# Design review of a nanobody against a putative zinc-binding protein

The target was a putative zinc-binding protein from Pseudodesulfovibrio.

Target sequence: MAGDPKFAKLIFSCSGCADVGEIADQTARRLTRDGVGRMFCLASMAAGIEKKIKIAQDADKVLVMDGCPLDCASKTLAAADIPWTARLRMTDQGFDKGESPATPERIDLAADIARKAFES

Starting nanobody, numbered sequentially along the chain: QVQLVESGGGLVQAGGSLRLSCAASGITFRYSILAWYRQDPGKQRALVARIGARYRTKYDDSVKGRFTISRDNAKNTVHLQMNSLKPEDTAVYYCNALDYTYLEHYWGQGTQVTVSS

The two are predicted to dock like this:
């Protein structure tokens, strides 16, 4: 498990109900399809699933993406002792909550931002 | 204001020991993930050891069995006990904290460890 290339780069996203949360979620799925990293289950961190937590703690790079300033994904990882190497919040990237439907164009932009942050 | 202050570095002969210490202020220490990183010239910082708020630890394979990370939540300090030192352990060592309140990484200024053969 530790050192397995498929678990070297993990991506966590907010899965809240807001439009900016949808952008974070869809961006994580897009980066997974593009081979940038592997989207990992945020809920398993909160639920205390030990096998999943160990995989996340052993990852080489972790990207965490929140939609809004509540920072639910980041706080979930922190409470589970999982550090990140890159962190984004969609409302810091020019997406206003309530005014940013998750259009293909917005997901393209968010994915470009996230790829650059993750590869830095 | 967040401050991380390292101490305990220096010059030591191979086979010897050093104890690095990092005093933290301005963070919610007991809930923070604490770590020691090393940096070689021209390279990115690399994890040496990490200890979480629930005392889960991770060690780089090259230091397992020789280095021990520990934390003292009463004194807001994190330590790295470095035993059986090798010349390859020569590097600048940085204290790192990932703070739960600010959700940011904070770094000390680094302390030089030099291991002579």
């Amino acid at each position: 498990m530790a050192g397995d290339p498929k678990f070297a780069k993990l991506i966590f996203s907010c899965s809240g109900c807001a439009d900016v949360g949808e952008i974070a979620d869809q961006t994580a799925r897009r980066l997974t399809r593009d081979g940038v990293g592997r989207m990992f289950c945020l809920a398993s961190m909160a639920a205390g699933i030990e096998k999943k937590i160990k995989i996340a703690q052993d990852a080489d790079k972790v990207l965490v993406m929140d939609g809004c300033p509540l920072d639910c994904a980041s706080k979930t990882l922190a409470a589970a002792d999982i550090p990140w190497t890159a962190r984004l919040r969609m409302t810091d990237q020019g997406f206003d909550k309530g005014e940013s439907p998750a259009t293909p164009e917005r997901i393209d932009l968010a994915a470009d931002i996230a790829r650059k942050a993750f590869e830095s | 204001q967040v401050q991380l202050v390292e101490s305990g570095g220096g010059l030591v002969q191979a086979g010897g020991s050093l104890r690095l210490s990092c005093a933290a202020s301005g963070i919610t220490f007991r809930y923070s993930i604490l770590a020691w990183y090393r940096q070689d010239p021209g390279k990115q910082r690399a994890l040496v050891a990490r200890i979480g708020a629930r005392y889960r630890t991770k060690y780089d394979d090259s230091v397992k069995g020789r280095f021990t990370i520990s934390r003292d939540n009463a004194k807001n300090t994190v330590h790295l006990q470095m035993n059986s030192l090798k010349p390859e352990d020569t590097a600048v060592y940085y204290c790192n904290a990932l703070d739960y309140t600010y959700l940011e990484h904070y770094w000390g200024q680094g302390t030089q460890v030099t291991v002579s053969s």

All structures and binding outcomes described here were predicted by a model, and none was measured.

## CDR2 and CDR3 around target Asp81

The first trial made R54Y in CDR2, where Arg54 lay against target Asp81 and hydrogen-bonded to it through the binder's backbone. The variant scored below the starting design, which remained the working design. Tyr54 kept both interactions, so the contacts did not explain the drop, though losing a positive charge beside an aspartate may have mattered.

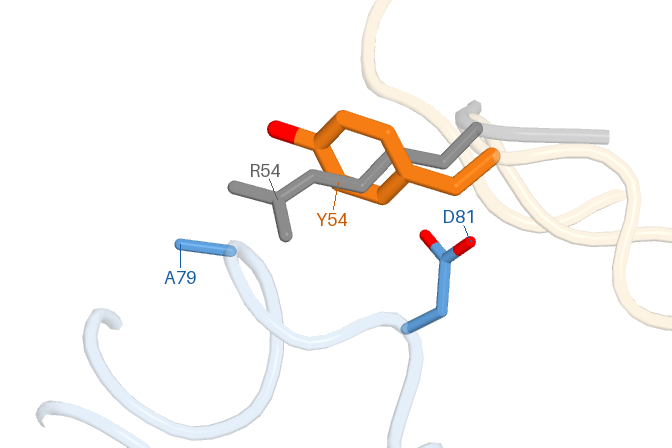
R54Y beside target Ala79 and Asp81, with the old side chain in gray, the new one in orange and target residues in blue. These views use one predicted model apiece and draw its polar contacts as dashes; the description keeps to bonds found in a majority of the models.

Trial 2 introduced G52L at a CDR2 glycine that only grazed target Asp81. The substitution was predicted to boost binding and entered the working design. Leu52 rested against target Gln57, Asp81 and Pro83, probably filling space that glycine had left empty. Nearby, binder Arg56 traded its salt bridge to target Glu50 for one to Asp58, also reaching Lys54 and hydrogen-bonding to Gln57. Binder Ile33 lost touch with target Asp81 and Ile82.

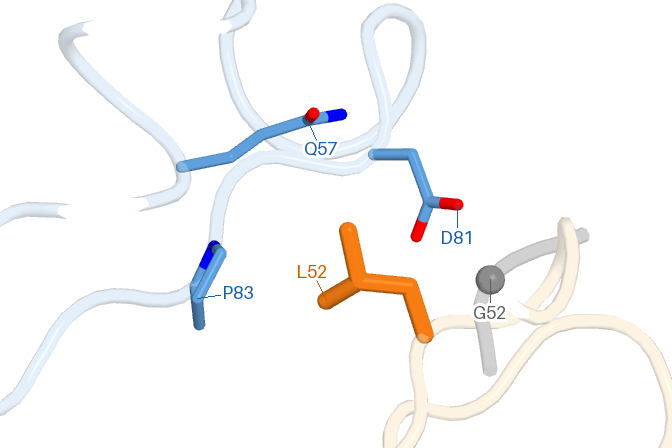
G52L with target Gln57, Asp81 and Pro83.

In trial 3, Y100W enlarged a CDR3 residue that touched target Ala78 and Asp81 and hydrogen-bonded to the latter. It underperformed the working design in silico and was dropped. Trp100 contacted target Ala78 and Ala79 but no longer Asp81, suggesting that the larger ring could not settle in the same place.

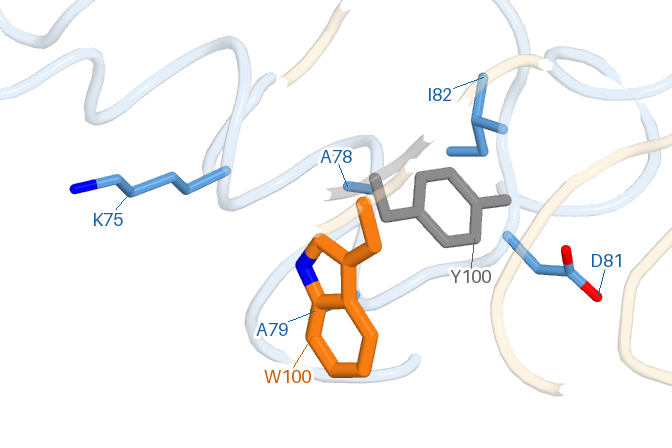
Y100W among target Lys75, Ala78, Ala79, Asp81 and Ile82.

Trial 4 combined R54S/Y100F. In the working design, binder Arg54 now also formed a salt bridge with target Asp81 and a hydrogen bond to the Ala79 backbone, while binder Tyr100 met target Ala78 and Asp81. The variant was expected to be a stronger binder, and both substitutions were carried forward. Ser54 kept the backbone bond to target Asp81 and added one from its hydroxyl. Phe100 lay against target Ala78, Asp81 and Trp84. A compact polar group and a nonpolar ring plausibly suited these surroundings, but neither could be credited alone.

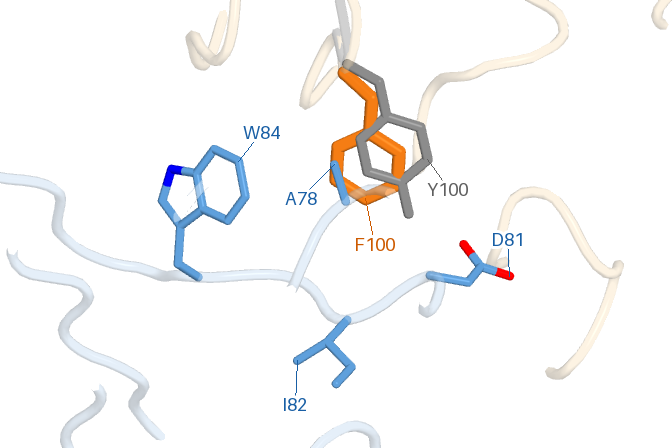
Y100F with target Ala78, Asp81, Ile82 and Trp84.

## The flanks at target Asp60 and Arg87

Trial 5 tested K58Y on a CDR2 lysine that formed a salt bridge with target Asp60 and hydrogen bonds to the backbone of Asp58 and Ala59. This was predicted to diminish binding and was not kept. Tyr58 touched only target Met1, and binder Arg50 lost its bond to the target Gln57 backbone. The acidic patch probably suited a flexible, positively charged side chain better than a ring.

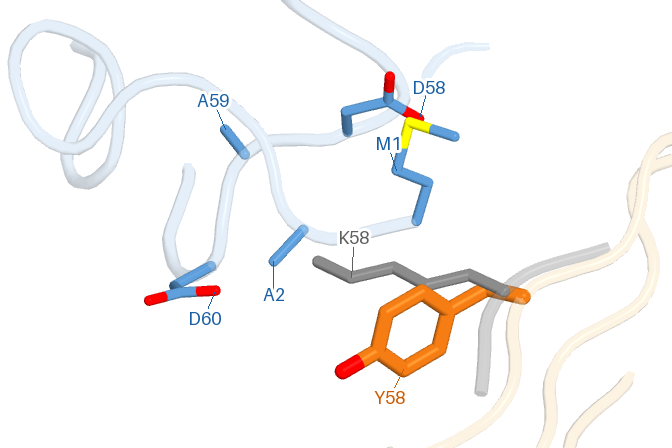
K58Y near target Met1, Asp58, Ala59 and Asp60.

Y102V, in trial 6, replaced a CDR3 tyrosine in marginal contact with target Arg87. It scored about level with the working design, which stayed unchanged. Val102 had no lasting target contact, although binder Lys58 gained packing against target Asp58, as did binder Phe100 against target Ile82. The tyrosine ring apparently contributed little.

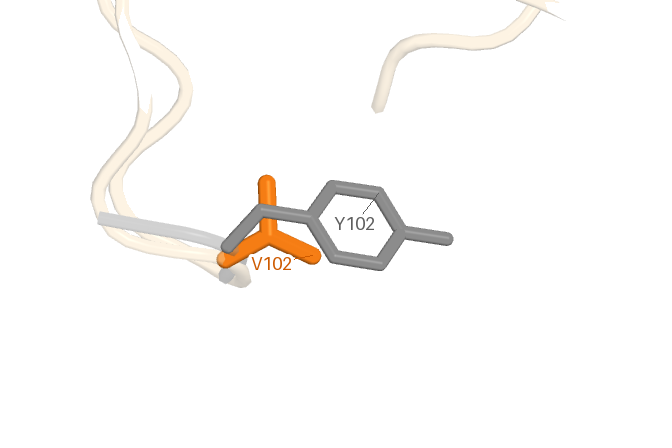
Y102V, with no target residue near enough to be drawn.

## The surface around target Pro83 and Trp84

Trial 7 made L52R where the binder's leucine sat against target Gln57, Asp81 and Pro83. The variant was expected to be a far weaker binder and was discarded. It could not be placed reliably on the target, leaving no contacts to interpret. A long, charged side chain may have been hard to bury there, even beside an aspartate.

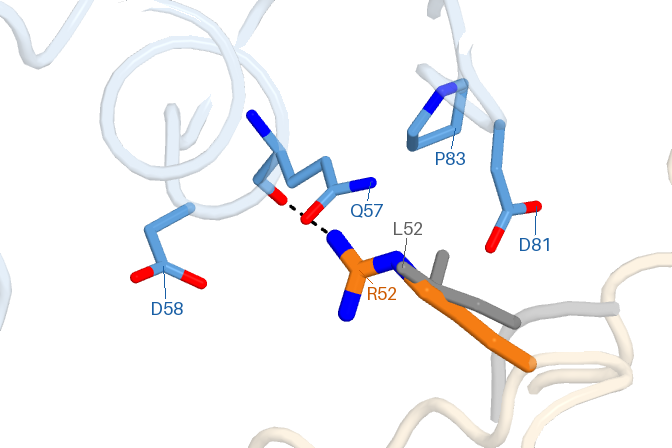
L52R with target Gln57, Asp58, Asp81 and Pro83.

In trial 8, L98F changed a CDR3 leucine resting on target Pro83 and Trp84. It scored far below the working design, so Leu98 stayed. The model gave no dependable binding arrangement. One possibility is that the rigid ring was too bulky for a closely fitted site.

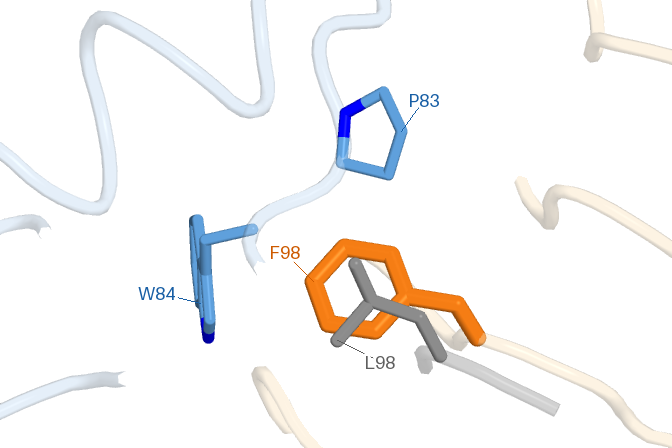
L98F beside target Pro83 and Trp84.

Trial 9 made L103I in CDR3. Leu103 contacted target Asp71, Ser74 and Trp84, and its backbone hydrogen-bonded to Arg87. The substitution was predicted to diminish binding sharply and was rejected. Ile103 kept the backbone bond and touched target Ser74, Lys75 and Arg87, but lost Asp71 and Trp84. Binder Phe100 also lost target Asp81 and Trp84, and new contacts from binder Ile33 and His105 did not compensate. Branching closer to the backbone may have shifted how CDR3 sat on the target.

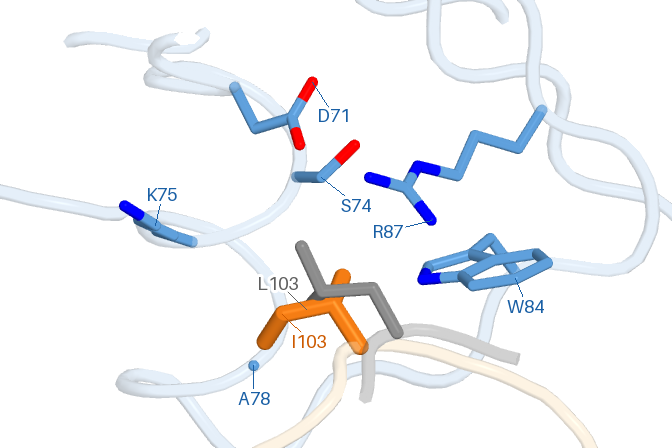
L103I among target Asp71, Ser74, Lys75, Trp84 and Arg87.

## CDR2 along the helix bearing target Gln57

Trial 10 applied R56S to a binder arginine that touched target Lys54, hydrogen-bonded to Gln57 and paired with Asp58. Predicted binding was essentially unchanged, and the working design retained Arg56. Ser56 made no persistent contact, but binder Arg50 took up a salt bridge with target Asp58, which may have offset the loss.

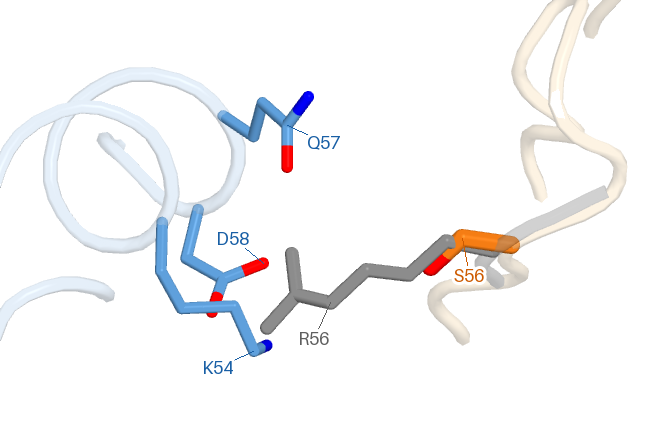
R56S with target Lys54, Gln57 and Asp58.

Trial 11 tried L52M at the binder leucine lying against target Gln57, Asp81 and Pro83. The two designs performed comparably in silico, and leucine stayed. Met52 held target Gln57 and Pro83 but not Asp81. Binder Arg50 lost its bond to the target Gln57 backbone, while binder Lys58 gained packing against target Asp58. A flexible hydrophobic chain of similar size seemed an adequate replacement.

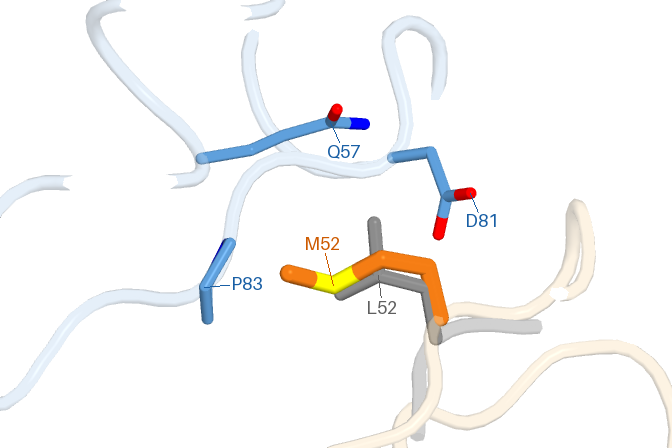
L52M beside target Gln57, Asp81 and Pro83.

## CDR1 opposite target Ala78 to Pro83

In trial 12, I33V shortened a CDR1 side chain that touched target Pro83. The variant outperformed the working design in silico and replaced it. Val33 still met target Pro83, while binder Arg50 gained a salt bridge to target Asp58 and binder Phe100 reached target Ile82. Trimming the side chain may have let the neighboring loops settle closer.

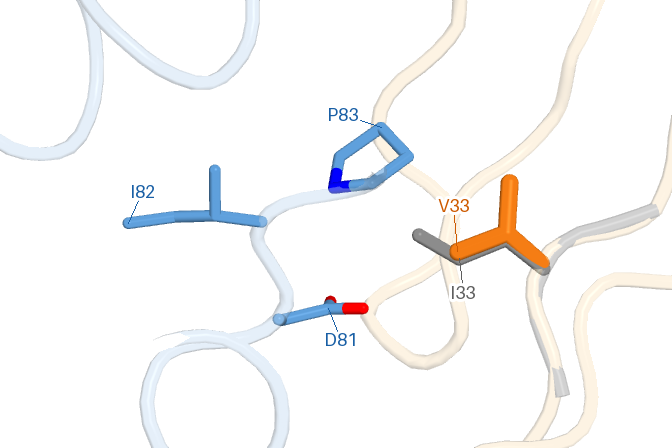
I33V with target Asp81, Ile82 and Pro83.

Trial 13 made Y31K at a CDR1 tyrosine that only brushed target Ala78 and Ala79. It scored on a par with the working design and was not adopted. Lys31 found no stable partner, and contacts shifted around binder Arg50, Arg56 and Lys58. Position 31 probably lay too far out to matter much.

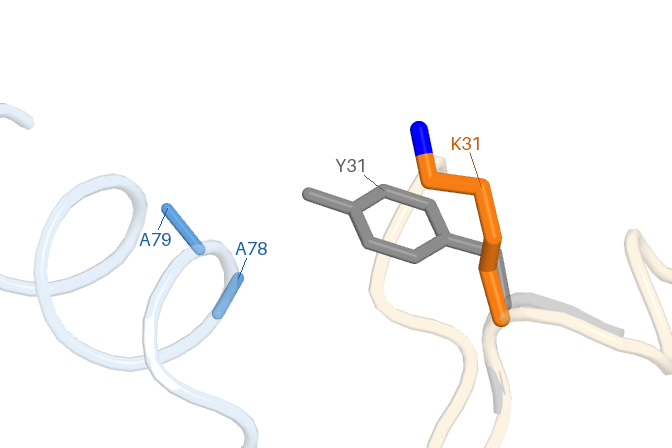
Y31K near target Ala78 and Ala79.

## CDR2 and CDR3 on either side of target Pro83

Trial 14 paired R56Q/F100M. Binder Arg56 engaged target Lys54, Gln57 and Asp58, and binder Phe100 spanned target Ala78, Asp81, Ile82, Pro83 and Trp84. The result was expected to be a weaker binder, so neither substitution was kept. Gln56 only hydrogen-bonded to target Lys54, and Met100 retained just Ala78 and Trp84. The earlier tolerance of serine at position 56 made the lost ring a plausible cause, but this trial did not separate the effects.

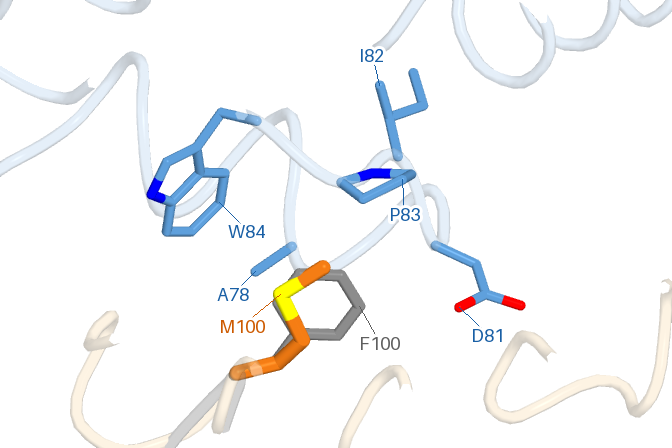
F100M among target Ala78, Asp81, Ile82, Pro83 and Trp84.

With L52Y, trial 15 placed an aromatic ring where the binder's leucine met target Gln57, Asp81 and Pro83. It scored below the working design and was set aside. Tyr52 preserved those contacts and hydrogen-bonded to the target Gln57 backbone. Binder Arg50, however, lost its own bond to that backbone and its salt bridge to target Asp58, suggesting that the tyrosine displaced a useful neighbor.

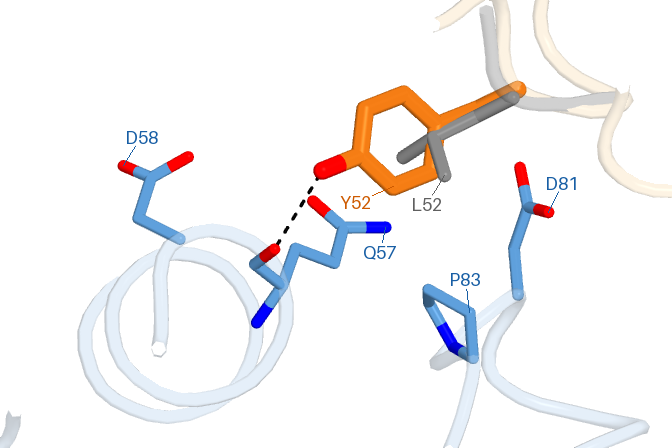
L52Y with target Gln57, Asp58, Asp81 and Pro83.

Trial 16 shortened two binder leucines with L52V/L98V. Leu52 touched target Gln57, Asp81 and Pro83, and Leu98 touched target Pro83 and Trp84. The pair was predicted to diminish binding greatly and was not retained. No trustworthy complex emerged. Valine may have been too short to reach the target, though either substitution or both could have been responsible.

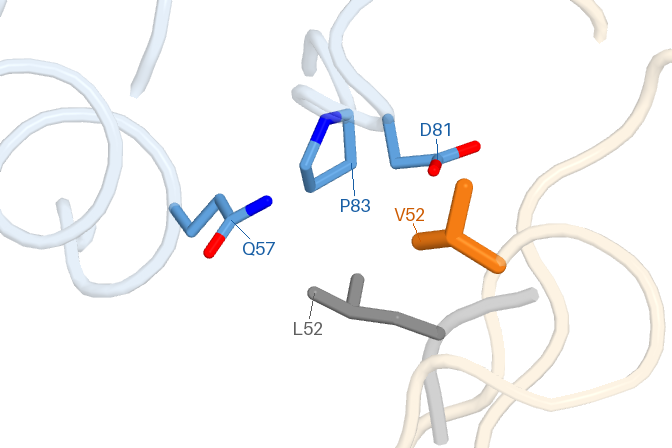
L52V beside target Gln57, Asp81 and Pro83.

## The whole interface

The best design carried I33V/G52L/R54S/Y100F. It scored far above the starting nanobody, and its interface was predicted with confidence.

Final sequence: QVQLVESGGGLVQAGGSLRLSCAASGITFRYSVLAWYRQDPGKQRALVARILASYRTKYDDSVKGRFTISRDNAKNTVHLQMNSLKPEDTAVYYCNALDFTYLEHYWGQGTQVTVSS

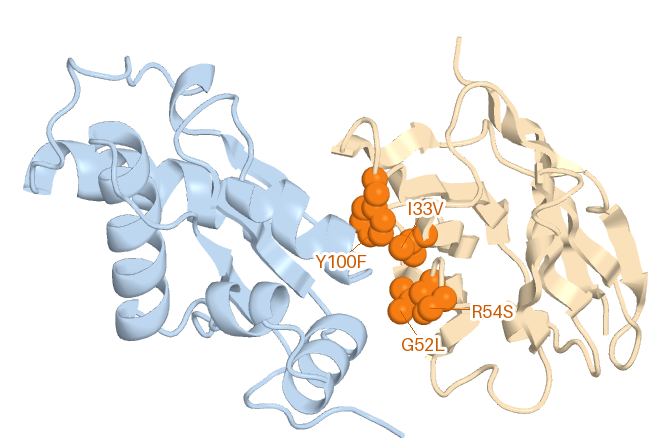
The final complex, with the target in pale blue, the binder in pale orange and side chains that differ from the start as orange spheres.

The predictions favored closely fitted nonpolar side chains around the target's loop from Asp81 to Trp84. On the binder, that meant valine at 33, leucine or methionine at 52, and leucine at both 98 and 103. Phenylalanine at 100 was favored together with serine at 54, which joined the backbone of binder Ala53 in hydrogen-bonding to target Asp81.

Complementary charges bordered this core. Binder Arg50 and Lys58 paired with target Asp58 and Asp60, respectively, and binder Glu104 with target Arg87, while binder His105 bonded to the target Trp84 backbone. Of these binder residues, only Lys58 was tested directly. Binder positions 31, 56 and 102 each tolerated a substitution without gaining from it.

The predictions weighed most heavily against arginine at binder position 52, phenylalanine at 98, isoleucine at 103 and paired valines at 52 and 98. They also disfavored tyrosine at 52, 54 or 58, tryptophan at 100, and R56Q/F100M. Overall, they favored side chains that matched the local shape and preserved their neighbors' contacts over those that simply added bulk.